Designing a minibinder against endopeptidase La

A catalytic serine marks this site on endopeptidase La, the ATP-dependent protease also called Lon. The binder is a 75-residue protein with two helices and three strands.

Target sequence: METSLSRGKGNLTLTGNLGEVMKESAVIALEYLKAHASLLNLPETFAEKWNIHIHVPEGAIPKDGPSAGITMAVSIASAFTQRKVKKYVAMTGEITLRGKVLPVGGIKEKILAAKRAGIKVIVLSEHNRKDVEEIQEKYVKGLKFKYVSTIMDVLDHVLLQQKVANPRIIEFE

Starting binder: DEELADEIVDILREEMVERYGLDDVDPDYPLVGDIDEDGTVYLYALLPNKDTGELEFYIQEMPLDALREEVERRR

A model of the two together, with the target as the first chain:
């Protein structure tokens, strides 16, 4: 999956092998960030001067899964703010037009895989709390769970104040 | 532990560079976005395309078992 930011009239371009859920998630992520730009210290018009291009190359076959929206929102926010994203975090959840993060299935398997990968922090919907509580303590011990309700809650947990090492100057005029 | 997670990210970053022909991947950009229920680990990076000035979103994936095997091989 490729997301590009070019100077233009605020277009979001979606090309390549995108499933319908992933396309909807991309639109939702951008619209939510535009509606909440002030919370990111961005002008309300931040996207109007830039084109964003999300392209899934022919050789990349990501699943058409509901959790891509969270990743897209974080990536877009990071790109416009030039702020770093927290390492060693797994994120899951489906996003809605109102900026909510909904529960998803497969939580036990995802948590077990994350732990086996050395991940320490998992961001997920508050409505998935019951799924975590069903897992034997030995498998969740040592993990920190960040239960979120909104896309902004996700950004509060994973978007750091620190800028990337070589920040680009992003002009919003 | 964190050492394992760092080693896994390093492998995925190297594979991403190879897959997309990238010159330089700042370790501060890649992020683990999702680990699916079958154990596939996804690394995401939002990187500038130096030819267009656009930011492009790259994905690299690999099964966790393959990643852990490669970590052991490197150790």
């Amino acid at each position: 999956m490729e997301t590009s930011l070019s100077r233009g009239k605020g277009n979001l371009t979606l090309t390549g092998n995108l499933g319908e859920v992933m396309k909807e998630s991309a639109v939702i992520a951008l619209e939510y960030l535009k509606a909440h730009a002030s919370l990111l210290n961005l002008p309300e018009t931040f996207a109007e001067k830039w084109n964003i291009h999300i392209h899934v190359p022919e050789g990349a076959i990501p699943k058409d899964g509901p959790s891509a929206g969270i990743t897209m929102a974080v990536s877009i926010a990071s790109a416009f703010t030039q702020r770093k994203v927290k390492k060693y975090v797994a994120m899951t959840g489906e996003i809605t037009l109102r900026g909510k993060v909904l529960p998803v299935g497969g939580i036990k398997e995802k948590i077990l895989a994350a732990k086996r990968a050395g991940i320490k922090v998992i961001v997920l919907s508050e409505h998935n709390r019951k799924d975590v509580e069903e897992i034997q303590e030995k498998y969740v011990k040592g993990l920190k769970f960040k239960y979120v309700s909104t896309i902004m809650d996700v950004l509060d947990h994973v978007l750091l104040q620190q800028k990337v090492a070589n920040p680009r100057i992003i002009e919003f005029e | 532990d964190e050492e394992l997670a760092d080693e896994i990210v390093d492998i995925l970053r190297e594979e991403m560079v190879e897959r997309y022909g990238l010159d330089d991947v700042d370790p501060d950009y890649p992020l683990v976005g999702d680990i699916d229920e079958d154990g596939t680990v996804y690394l995401y990076a939002l990187l500038p395309n130096k030819d267009t000035g656009e930011l492009e979103f790259y994905i690299q994936e690999m099964p966790l078992d393959a990643l852990r095997e490669e970590v052991e091989r490197r150790r």

All structures and binding changes described here come from computation, and only experiments could confirm them. Substitutions are always in the binder.

Round 1. What does L31I, in the first strand, do to binding?

Prediction: Binding is stronger. Leucine only grazes the target's V85, whereas isoleucine rests against its T71, V74 and V85. Branching nearer the backbone probably suits this largely nonpolar patch. L31I is carried forward.

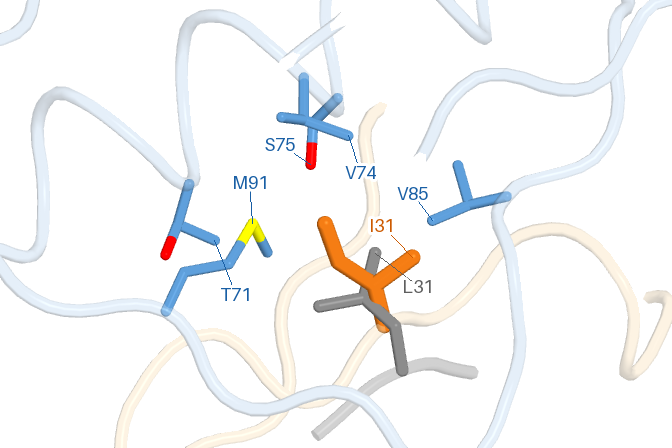
L31I, with the old side chain gray, the new one orange, and target T71, V74, S75, V85 and M91 blue. These views use one predicted model apiece and draw its polar contacts as dashes; the text goes by what most predictions agree on, which may be fewer bonds.

Round 2. What follows from L4H and L64R, one in each helix?

Prediction: Modelled binding is much weaker. Both leucines touch target A117, and L64 also meets target A113 and R116. The variant cannot be placed reliably, so its contacts are unknown. Polar replacements may cover the alanines poorly, and arginine could repel target R116. Both are dropped.

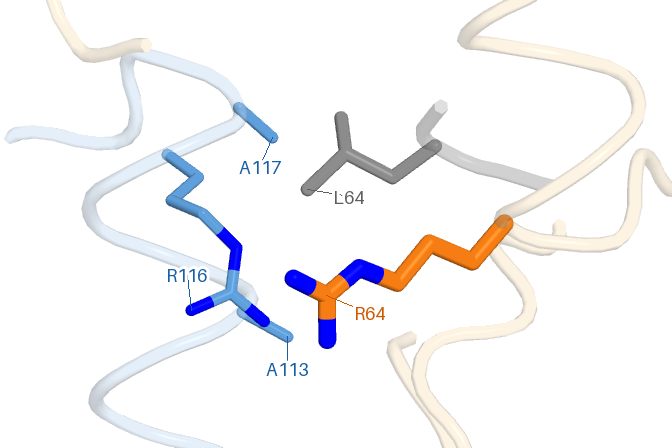
L64R beside target A113, R116 and A117.

Round 3. How does D36E in the first strand fare with L64F in the second helix?

Prediction: The pair greatly weakens computed binding and is discarded. Binder D36 only brushes the target, while L64 fits against target A113, R116 and A117. No dependable bound structure emerges afterward. The ring may be too bulky, although the longer acid could also be responsible.

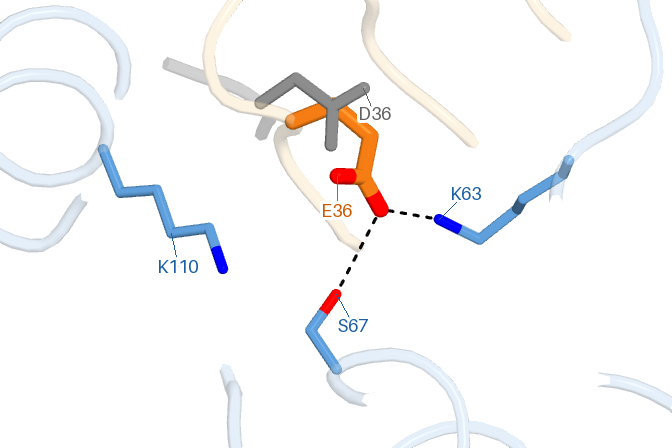
D36E near target K63, S67 and K110.

Round 4. What happens with R19E in the first helix and R68Y in the second?

Prediction: Stronger binding is expected. E19 preserves a contact with target P57 and adds a hydrogen bond to the backbone of target E58. Y68 keeps a hydrogen bond to the backbone of target R116 and lies against that residue, removing a close pairing of positive charges. Binder Y20 also gains a hold on target V56. Either substitution could drive the gain, and both join L31I in the best design so far.

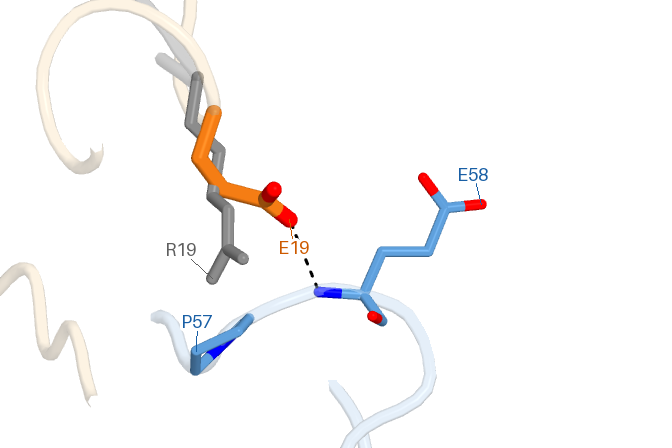
R19E with target P57 and E58.

Round 5. What is the effect of G33L in the first strand?

Prediction: Binding comes out far weaker. Glycine forms a backbone hydrogen bond with target M91. Leucine loses it and touches target I119 instead, while binder E19 and Y20 also lose contacts. There is apparently no room for so large a side chain without shifting the binder. G33 stays.

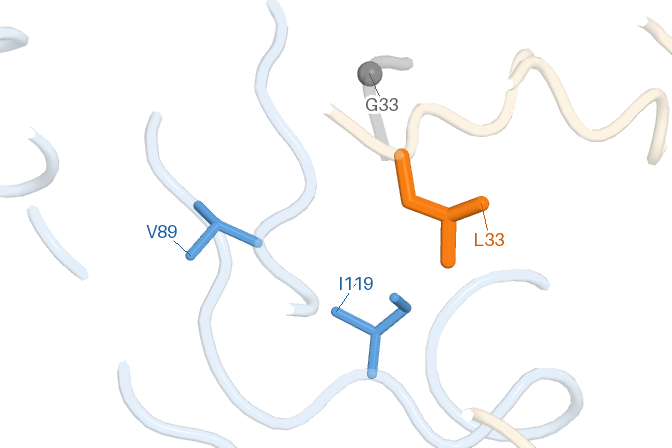
G33L near target V89 and I119, with the old binder laid onto the new pose.

Round 6. How do L55P and F57Y, both in the third strand, affect binding?

Prediction: They weaken it. This strand, initially modelled beside the target's N-terminus, by now pairs with the target strand running from N51 to H55. Proline, which has no backbone NH to donate, loses the hydrogen bond to target N51 and contact with target F80. Y57 gains a hydrogen bond to target S75 but leaves target I76. Poorer strand pairing or nonpolar packing could explain the result, and neither substitution is kept.

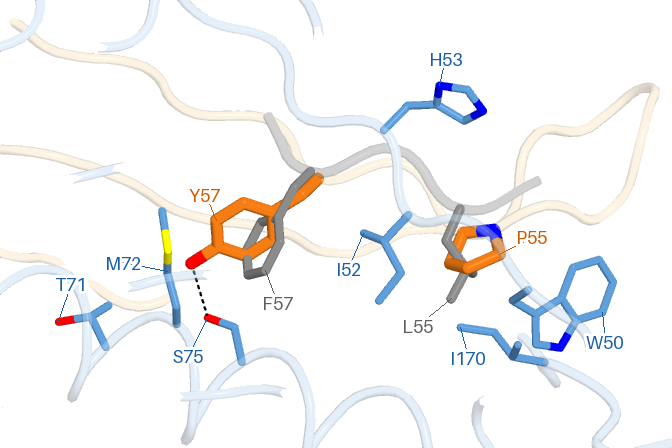
L55P and F57Y among target W50, I52, H53, M72, S75 and I170.

Round 7. What about Y44F in the second strand with L64I in the second helix?

Prediction: Computed binding is weaker, so both are set aside. Of the tyrosine's target partners, A68, T71 and M72, phenylalanine retains only T71. Isoleucine keeps target R116 and A117 but misses A113. Both seem to cover the surface less fully.

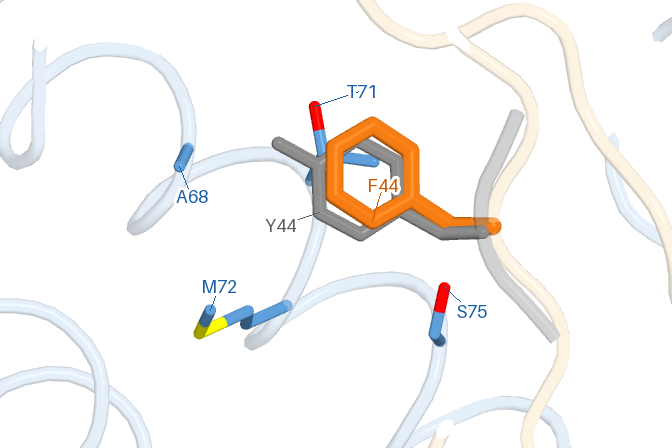
Y44F beside target A68, T71, M72 and S75.

Round 8. What if Y44F is paired with Y68R in the second helix?

Prediction: Expected binding is much weaker. Y44 had rested on target A68, T71 and M72, and Y68 on target R116, but the variant's position is too uncertain to assign contacts. Renewed repulsion from target R116 is plausible. Both tyrosines remain.

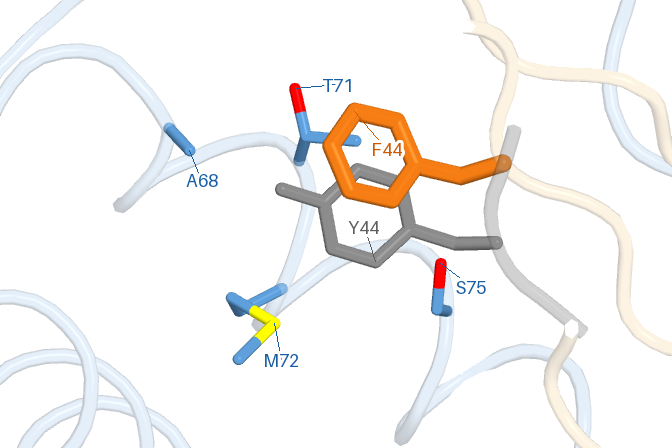
Y44F with target A68, T71, M72 and S75.

Round 9. What comes of D1N at the N-terminus and E56D in the third strand?

Prediction: Binding weakens sharply. Neutral asparagine gives up a salt bridge to target K120. The shorter acid at 56 still touches target H55, but loses its hydrogen bond there and its contact with target H53. Charge, reach or both may matter, and the pair is rejected.

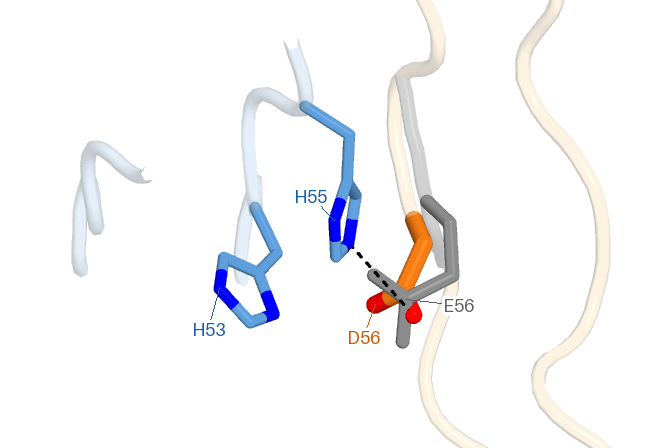
E56D next to target H53 and H55.

Round 10. What does Y44F do alone?

Prediction: Modelled binding is weaker, and Y44 stays. The ring still meets target T71 and M72 but no longer A68, and binder D34 loses its hydrogen bond to target T92. The hydroxyl seems to help seat this region. The larger loss in round 8 suggests that Y68R carried a cost of its own.

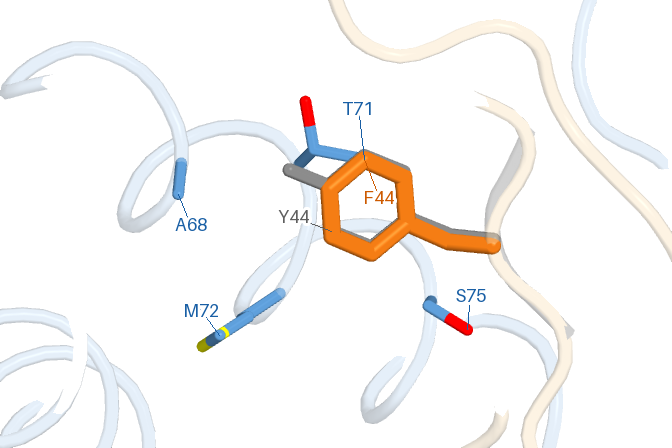
Y44F near target A68, T71, M72 and S75.

Round 11. How does the design respond to E19V in the first helix?

Prediction: It binds more weakly. Glutamate touches target P57 and hydrogen-bonds to the backbone of target E58, while valine finds no lasting partner. Neighbouring binder Y20 also lets go of target V56. Valine is probably too short, and its side chain cannot hydrogen-bond. E19 is retained.

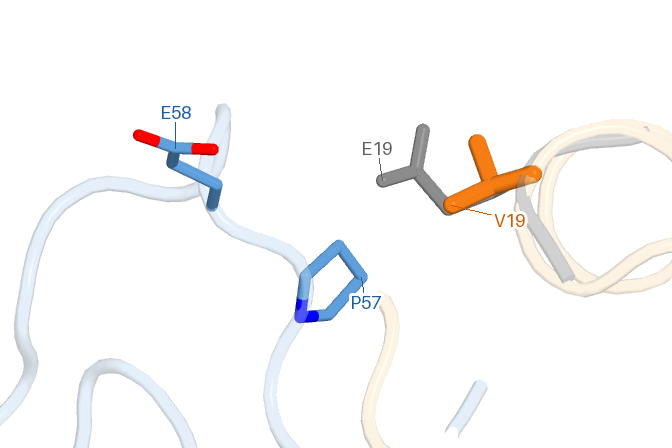
E19V beside target P57 and E58.

Round 12. What results from D26L and D28N, in the loop before the first strand?

Prediction: Computed binding is far weaker. Leucine forfeits the hydrogen bond from D26 to target N166. N28 touches target A165 but loses the bond to its backbone, along with contact with target V164. Binder Y29 loosens too, suggesting that the loop's contacts depend on one another. Both aspartates stay.

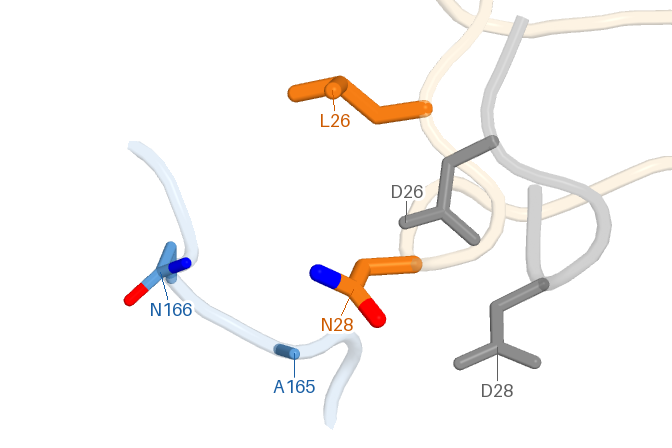
D26L and D28N near target A165 and N166, with the old binder laid onto the new pose.

Round 13. What does V32M in the first strand change?

Prediction: A large loss of binding is expected. Valine only skims target T71, V89 and M91. Methionine reaches target I119, but binder E19 and Y20 lose hydrogen bonds to target E58 and V56. As with G33L, added bulk here may displace the first helix. V32 is kept.

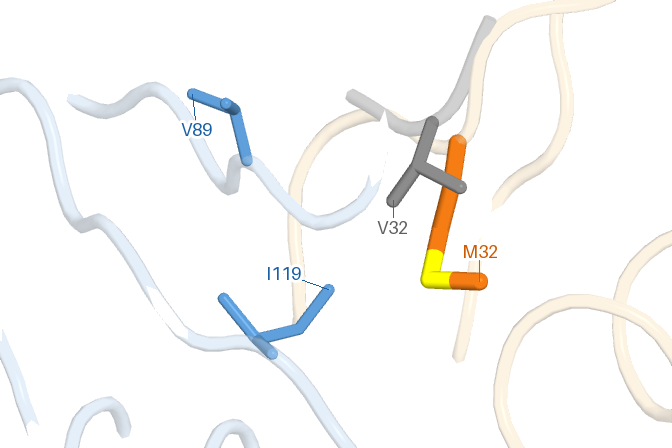
V32M with target V89 and I119.

Round 14. How do P30S in the first strand and F57M in the third fare?

Prediction: Together they strengthen binding. Neither proline nor serine at 30 makes a persistent target contact. M57 keeps the backbone bonds to target H53 and H55 and the packing against target I54, M72 and I76, but leaves S75. Elsewhere, binder E2 gains a salt bridge to target K120. Flexible methionine might fit more comfortably, but the contacts do not clearly explain the gain. Both substitutions enter the best design so far.

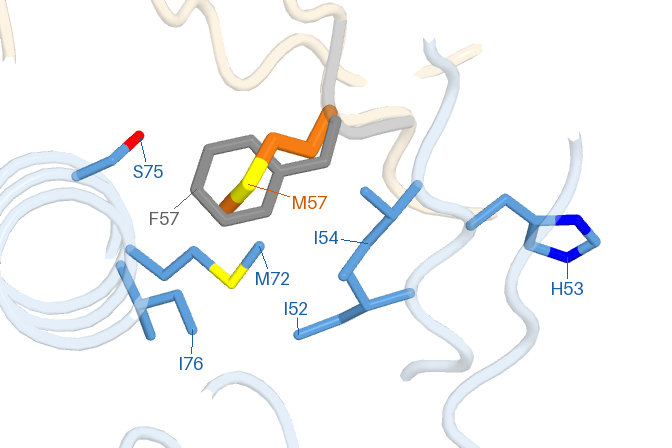
F57M among target I52, H53, I54, M72, S75 and I76.

Round 15. What happens with E2L in the first helix and E37Q in the loop after the first strand?

Prediction: Binding is essentially unchanged. Leucine loses contact with target Y88 and the salt bridge to target K120, while glutamine only grazes target G106 and E109, where glutamate had rested. These contacts may be dispensable, or offset as binder E3 moves onto target Y88. Neither substitution is adopted.

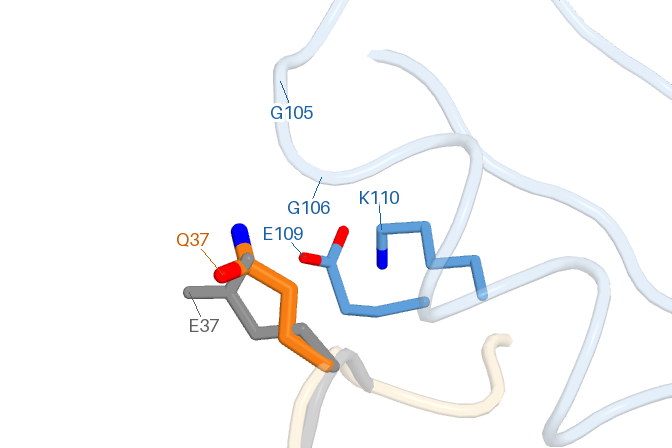
E37Q near target G105, G106, E109 and K110.

The best design overall comes from round 14 and carries R19E, P30S, L31I, F57M and R68Y. Its predicted binding is much stronger than the starting binder's, and its interface is modelled with confidence.

Final binder: DEELADEIVDILREEMVEEYGLDDVDPDYSIVGDIDEDGTVYLYALLPNKDTGELEMYIQEMPLDALYEEVERRR

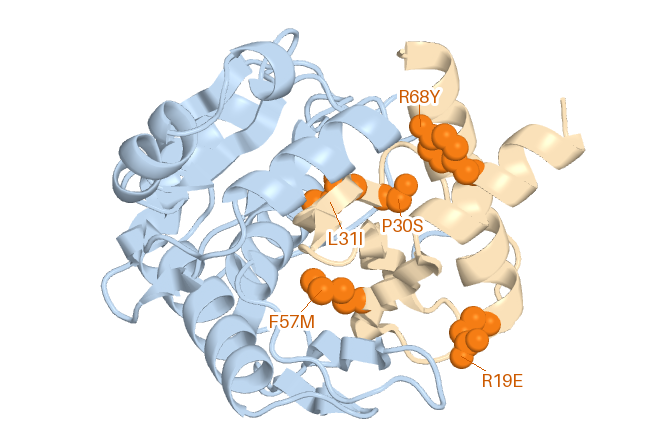
The final complex, with the target pale blue, the binder pale orange and the side chains that differ from the start as orange spheres.

The predictions favor a binder that pairs its backbone with the target's strands, through G33 with target M91 and through positions 55, 57 and 59 with target N51, H53 and H55. Beside those bonds, they favor well-fitted, largely nonpolar side chains: isoleucine at 31, tyrosine rather than phenylalanine at 44, and leucine at 55 with methionine at 57, though the last two were only changed alongside other positions.

Around the edge, the predictions favor glutamate at 19, reaching the backbone of target E58, and leucine at 64 with tyrosine at 68 against target R116. Paired substitutions also support keeping the acids at 1, 26, 28 and 56, without showing which matter most. For predicted binding, the things to avoid are extra bulk at 32 or 33, a short nonpolar residue at 19 and, less certainly, proline in the pairing third strand or positive charge beside target R116.